# Mutating a minibinder against a mycobacterial CYTH protein

The target is a CYTH domain-containing protein from Mycobacteriales.

Target sequence: MTFERRFRLDKLPPLTFSKSVKIRQVYWRLDSSWSIRIRQEDDPGDYRHTITIKGPRSGSGRPEIRTAIFDGIAPIDRAASLEILNNLLGSGKHHSIDKTRHYYEIGAVTWEIDEFHGPHKGLLIAEVHSQDESFIESIEVPAWAAHYEVTADPVYNNENLAYEDDPTWIREK

Starting binder sequence: MSEEEKKKKKEEKVLKEMKEHKKVLEGLLKGEYKMNIKDVKTVYRVSLVYVSLSLFFLKVKSEEIDKVYKEMEELYEKIMKLS

Backbone model:
Amino acid sequence: MTFERRFRLDKLPPLTFSKSVKIRQVYWRLDSSWSIRIRQEDDPGDYRHTITIKGPRSGSGRPEIRTAIFDGIAPIDRAASLEILNNLLGSGKHHSIDKTRHYYEIGAVTWEIDEFHGPHKGLLIAEVHSQDESFIESIEVPAWAAHYEVTADPVYNNENLAYEDDPTWIREK
Amino acid sequence: MSEEEKKKKKEEKVLKEMKEHKKVLEGLLKGEYKMNIKDVKTVYRVSLVYVSLSLFFLKVKSEEIDKVYKEMEELYEKIMKLS
Repeated sequence: MTFERRFRLDKLPPLTFSKSVKIRQVYWRLDSSWSIRIRQEDDPGDYRHTITIKGPRSGSGRPEIRTAIFDGIAPIDRAASLEILNNLLGSGKHHSIDKTRHYYEIGAVTWEIDEFHGPHKGLLIAEVHSQDESFIESIEVPAWAAHYEVTADPVYNNENLAYEDDPTWIREK
Repeated sequence: MSEEEKKKKKEEKVLKEMKEHKKVLEGLLKGEYKMNIKDVKTVYRVSLVYVSLSLFFLKVKSEEIDKVYKEMEELYEKIMKLS
């Protein structure tokens, strides 16, 4: 089980990142409160494609069927793959997230800093996660992240963000 | 590692992932998840097409992969007959 904490940042902190990965996530909501997500990661020379089917949140968790069918598919076309899926799911608009995930290592802690692009430009979310709940609860939050914890706020859930095409609240900041 | 060993390892990984995916799809057919039949059919169609595309682009082929894919097609036919 993975535990996490998430923080909204005012600016990209002046850190030296260990790496940065371009991420695109595309969502289709189903009538039964399930959703399909494709996640594409562009870590130069290492392309990954994951399909995830997520169920509604219930009690202690959220049912999730996750399959990374094949790593290393060259994107002969990410666009072609998405077009095929859109045709299968009916004509409809893509609900997507485009972000760059920056990695920052400090001690035993890896921080993931998501810099959002496109309609969500201006949004910055730092997160940290662990399999150890006591560890995650006890970490000392750096000053650059300490201002605005959003761990429990569903507004910052990536699927909810993808379905909000013009989030004026990001720009009001 | 030889080129033959790399190819075999890739085929084994692909096969393992297909079997895990097939197991999830069998669970959908058995009603292990709360989904209406329309959504079950949608998930199955998306999954089968995505597997097919992946096999095509990765150019991975073996008798065992072909067997598992055929089994997934058989499951698809059963699911599409549900109402």

All structures here are computed, and each change in binding reflects how a prediction model rates the variant's interface, not a measurement.

## Asp39Lys

Asp39Lys, in the binder's second helix, ranks worse than the starting design, which remains the template, the best design so far. Asp39 hydrogen-bonds to the backbone of target Asp31 and Ser32, and to the Ser32 side chain. Lysine might seem a better neighbor for acidic Asp31, yet the model cannot place this variant reliably. The aspartate's hydrogen bonds probably outweigh the charge repulsion.

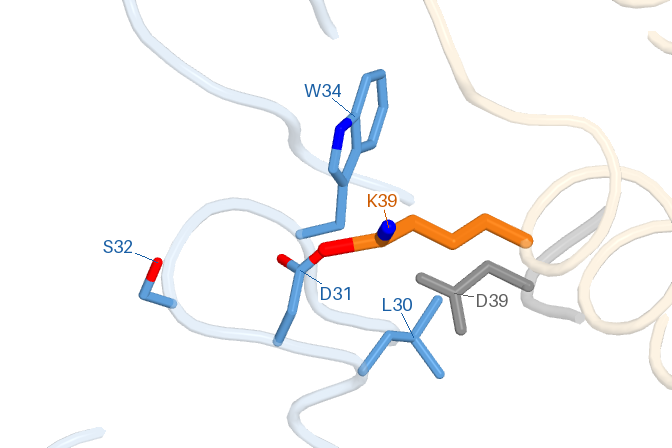
Asp39Lys beside target Leu30, Asp31, Ser32 and Trp34, with the old side chain gray, the new one orange and target residues blue. The close-ups each come from a single predicted structure, whose polar contacts are dashed; some don't hold up in repeat predictions, and the text doesn't count them.

## Glu17Tyr, His21Gln and Leu55Trp

Combining Glu17Tyr and His21Gln in the first helix with Leu55Trp in the second yields a variant that comes out behind in the prediction. In the template, Glu17 rests against target Ile69, His21 grazes target Thr67, and Leu55 has no consistent partner. No dependable binding arrangement emerges, so the contacts cannot single out a cause.

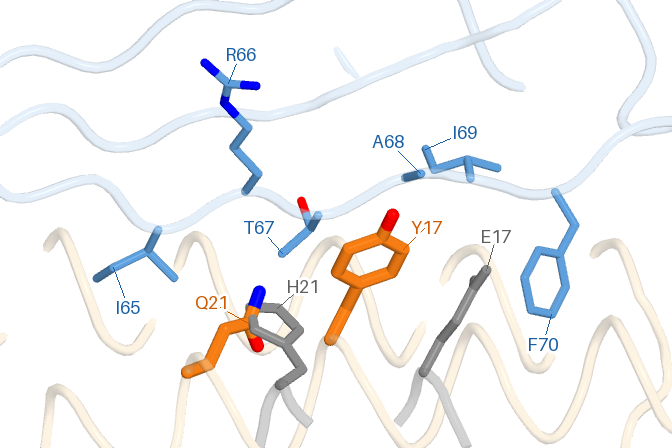
Glu17Tyr and His21Gln near the target stretch from Ile65 to Phe70.

## Leu53Ile

Leu53Ile, in the second helix, ranks about level with the template and is not kept. Leucine lies against Ile84 in a target helix, and isoleucine also touches Ser81. Rearranging the branches of this hydrophobic side chain seems to matter little.

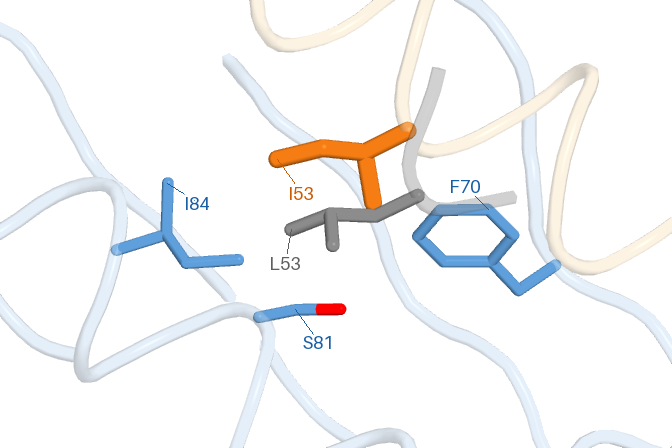
Leu53Ile with target Phe70, Ser81 and Ile84.

## Leu53Met

With Leu53Met, the binder is more likely to bind, by the model, and this variant becomes the template. Methionine keeps the contact with target Ile84 and adds Ser81 and Leu85. Its longer, flexible chain plausibly follows the helix surface better than either branched residue. Binder Leu28 also gains target Ile65, while binder Asn36 loses a hydrogen bond.

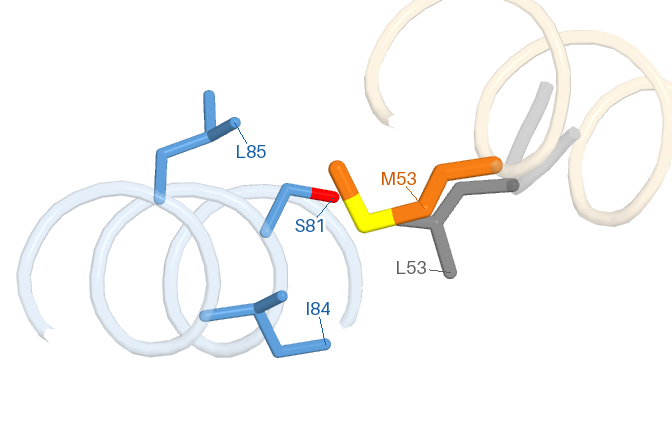
Leu53Met with target Ser81, Ile84 and Leu85.

## Val51Gln

Val51Gln, in the second helix, comes out far ahead in the prediction and is carried forward. Valine has no lasting target contact, and glutamine only brushes target Thr67, too little to explain the gain. The whole binder shifts, however: its His21 now meets target Ile65 and hydrogen-bonds to the Arg66 backbone. Binder Lys34 loses a backbone hydrogen bond to target Trp34, and binder Lys38 its salt bridge with target Asp31. The benefit may lie in this new seating.

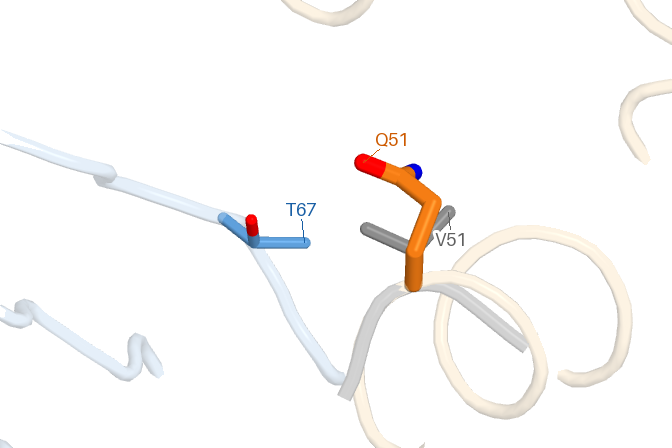
Val51Gln near target Thr67, with the earlier binder superimposed on the new pose.

## Met35Ile

Met35Ile, in the loop between the binder's first two helices, leaves the ranking essentially unchanged, so methionine stays. Both side chains sit against target Ser32 and Trp34, suggesting that either hydrophobic shape serves.

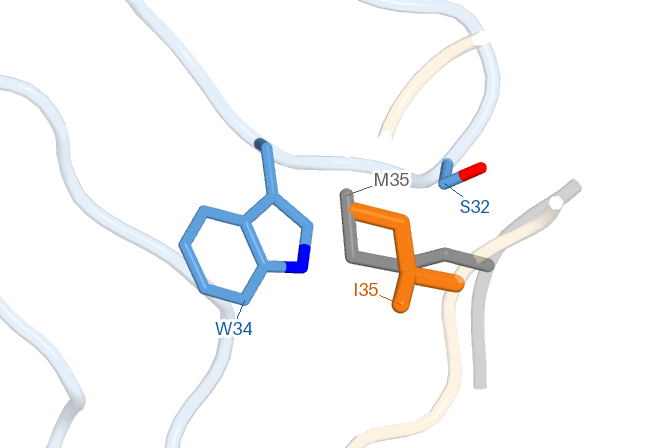
Met35Ile with target Ser32 and Trp34.

## Asn36Thr

The loop mutation Asn36Thr is about equal by the score and is not adopted. In this template Asn36 bonds to target Ser32 through both backbone and side chain. Threonine retains only the backbone hydrogen bond, so the other appears dispensable.

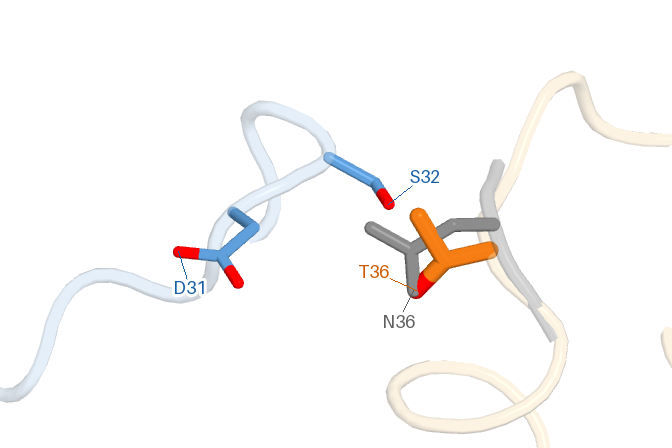
Asn36Thr with target Asp31 and Ser32.

## Val49Tyr

Val49Tyr, in the second helix, is inferior by the score. Valine contacts target Leu88, and tyrosine extends to Ile84 as well, but neighboring binder Tyr50 loses its contacts with target Ile38 and Ile84. The added ring may simply compete with its neighbor for space.

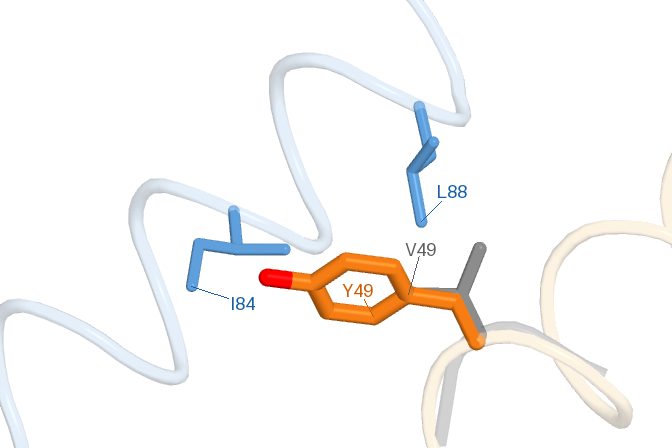
Val49Tyr with target Ile84 and Leu88.

## Leu28Tyr, Val49Leu and Ser54Phe

Together, Leu28Tyr, Val49Leu and Ser54Phe make the binder far less likely to bind, by the model. In the template, first-helix Leu28 leans on target Trp34, Val49 on target Leu88, and second-helix Ser54 hydrogen-bonds to the target Ala68 backbone. The variant has no trustworthy placement. All three side chains grow and phenylalanine lacks serine's hydroxyl, so crowding or a missing bond could be responsible.

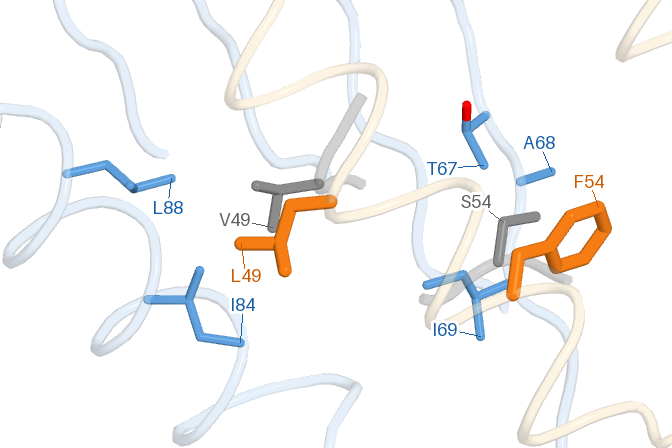
Ser54Phe and Val49Leu with target Thr67, Ala68, Ile69, Ile84 and Leu88.

## His21Tyr

His21Tyr ranks far worse than the template. Histidine lies along target Ile65, Arg66 and Thr67 and bonds to the Arg66 backbone, whereas tyrosine keeps only Thr67. The binder shifts, recovering its Lys34 and Lys38 interactions, but its Leu25, Leu28 and Tyr33 lose target Ile65, Trp34 and Pro63, respectively. The larger ring probably pushes the first helix off this strand.

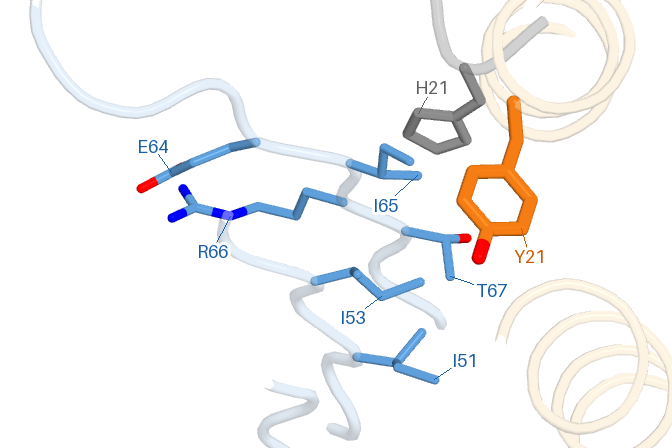
His21Tyr with target Ile51, Ile53 and Glu64 through Thr67.

## His21Met, Tyr50Ile and Leu58Ile

The variant carrying His21Met, Tyr50Ile and Leu58Ile falls behind in the prediction. Met21 holds only target Ile65. Tyr50, in the second helix, touches target Ile38, Ile51, Ile69, Ile84 and Leu85 and bonds to the Ser81 and Leu85 backbone; isoleucine reaches just Ile51 and Thr67. Binder residue 58 trades target Phe70 for Ile69, and binder Ser54 loses its bond to target Ala68. No one loss can be blamed.

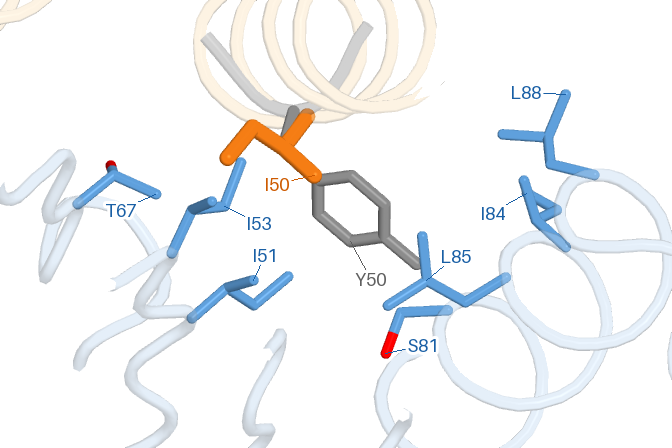
Tyr50Ile with target Ile51, Ile53, Thr67, Ser81, Ile84, Leu85 and Leu88.

## Glu17Val, Val49Leu and Tyr50Gln

Introducing Glu17Val, Val49Leu and Tyr50Gln gives a design that is far inferior by the score. Val17 skims target Arg66 and Ile69, where glutamate had no stable contact, and Leu49 adds target Ile84. Gln50 keeps target Ile51 and bonds to Ser81, while binder Leu25, Val43 and Arg45 each lose a contact. A polar amide among hydrophobic target residues may be costly, although its effect is not isolated.

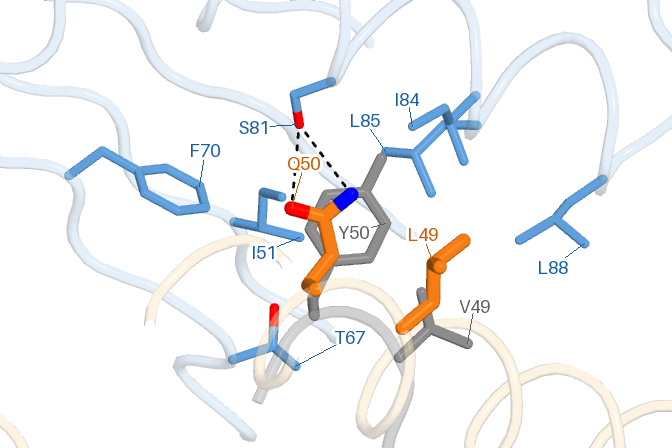
Tyr50Gln and Val49Leu with target Ile51, Thr67, Phe70, Ser81, Ile84, Leu85 and Leu88.

## Lys10Arg

Lys10Arg, early in the first helix, roughly ties with the template, which is retained. Lysine has no regular partner, while arginine forms a salt bridge with target Asp71. Such pairs often add little when water competes for both charges, which may apply here.

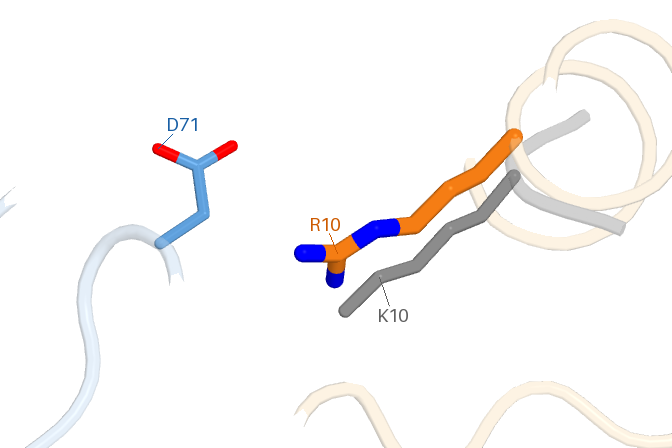
Lys10Arg with target Asp71.

## Lys10Arg, His21Ala and Tyr50Ala

Joining Lys10Arg with His21Ala and Tyr50Ala produces a variant that ranks better, and it becomes the template. Arg10 again pairs with target Asp71. Ala21 retains only target Ile65, and Ala50 touches target Ile51 and Thr67, giving up tyrosine's broad reach. Elsewhere, binder Glu17 gains a hydrogen bond to the target Ala68 backbone, binder Val24 meets target Trp34, and binder Val46 exchanges target Leu85 and Leu88 for Leu89.

Met21 and Ile50 reached the same partners as these alanines in a variant that ranked worse, so contacts alone do not explain the result. Smaller side chains may let both helices settle closer. Lys10Arg alone was neutral, which points toward the alanines, but neither was tested separately.

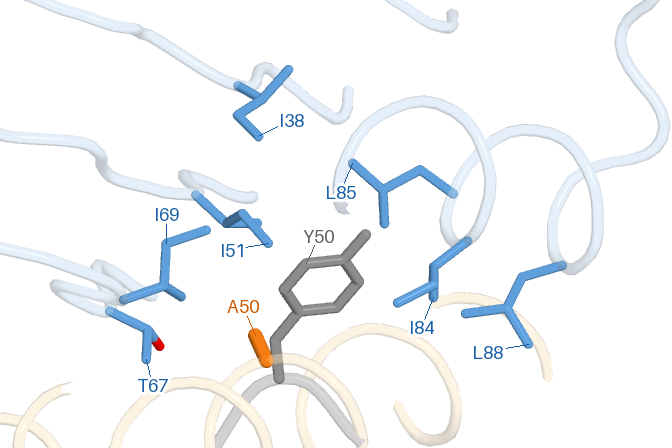
Tyr50Ala with target Ile38, Ile51, Thr67, Ile69, Ile84, Leu85 and Leu88.

## Gln51Asp

By the model, Gln51Asp leaves the binder less likely to bind. In the present template Gln51 hydrogen-bonds to target Thr67, which aspartate hardly reaches. Binder Leu25 loses target Ile65, and binder Leu28 and Val43 lose target Trp34, despite new contacts from binder Lys13 and Glu17. Since valine also did worse here, the position seems to suit a longer, neutral polar side chain.

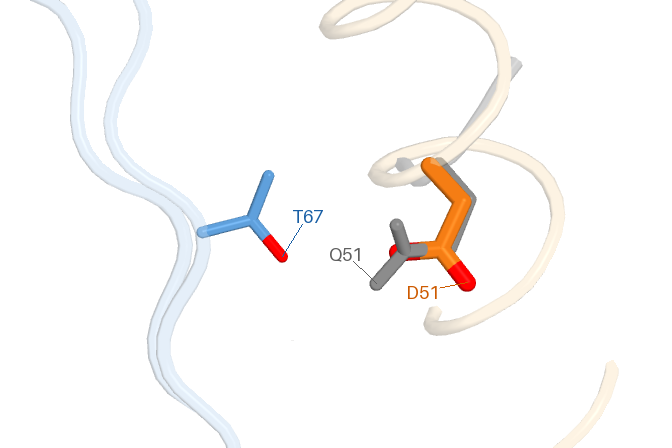
Gln51Asp with target Thr67.

## Thr42Phe

Thr42Phe, in the second helix, comes out behind in the prediction. Threonine touches target Leu30, and phenylalanine adds Ile36 and Leu89, with further contacts appearing along the binder helix. These gains do not explain the decline, though the ring may be too bulky to fit comfortably.

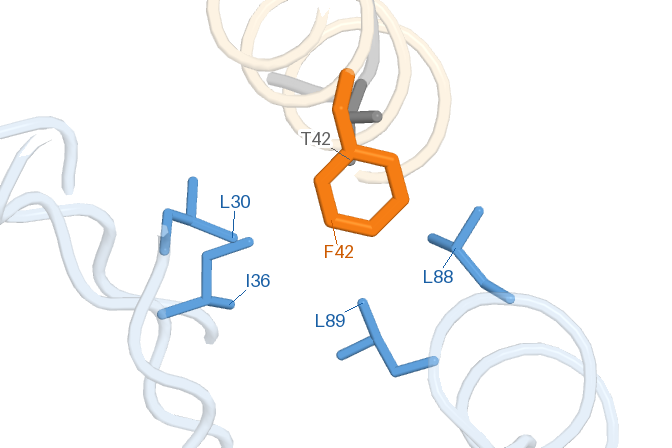
Thr42Phe with target Leu30, Ile36, Leu88 and Leu89.

## The resulting design

The best design carries Lys10Arg, His21Ala, Tyr50Ala, Val51Gln and Leu53Met. It ranks far better than the start, and its interface is predicted with confidence.

Final binder sequence: MSEEEKKKKREEKVLKEMKEAKKVLEGLLKGEYKMNIKDVKTVYRVSLVAQSMSLFFLKVKSEEIDKVYKEMEELYEKIMKLS

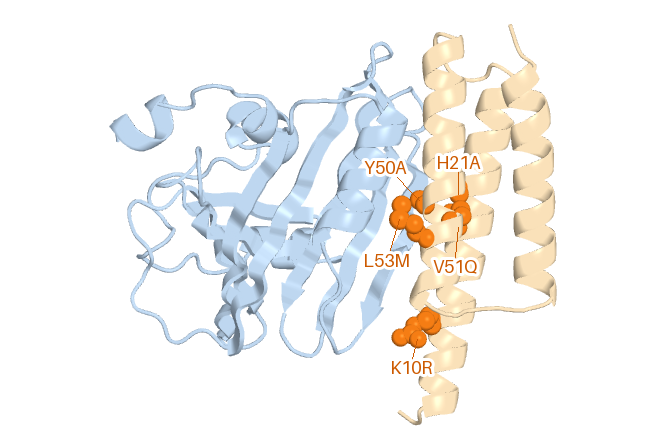
The final complex, with the target pale blue, the binder pale orange and side chains that differ from the start as orange spheres.

## What the target asks of a binder

The predictions favor a largely hydrophobic face. Binder Val24, Leu25, Leu28, Tyr33 and Met35 gather around target Trp34 and Ile65, with isoleucine also tolerated at 35. Binder Val43, Val46 and Val49 cover target Ile36, Ile53, Leu88 and Leu89, while Phe57 and Leu58 flank target Phe70. At binder position 53, flexible methionine is preferred against the target helix bearing Ile84.

Polar groups anchor this face: binder Asp39 bonds to target Asp31 and Ser32, Gln51 to Thr67, and Glu17 and Ser54 to the Ala68 backbone. Alanines at binder positions 21 and 50 are favored as a pair, in the company of Arg10, whose salt bridge does little alone.

The model disfavors lysine at binder position 39, aspartate at 51, and the large aromatics tried at 21, 42 and 49. Against this target, predicted binding appears to depend more on how the two helices are seated than on how many residues a side chain touches.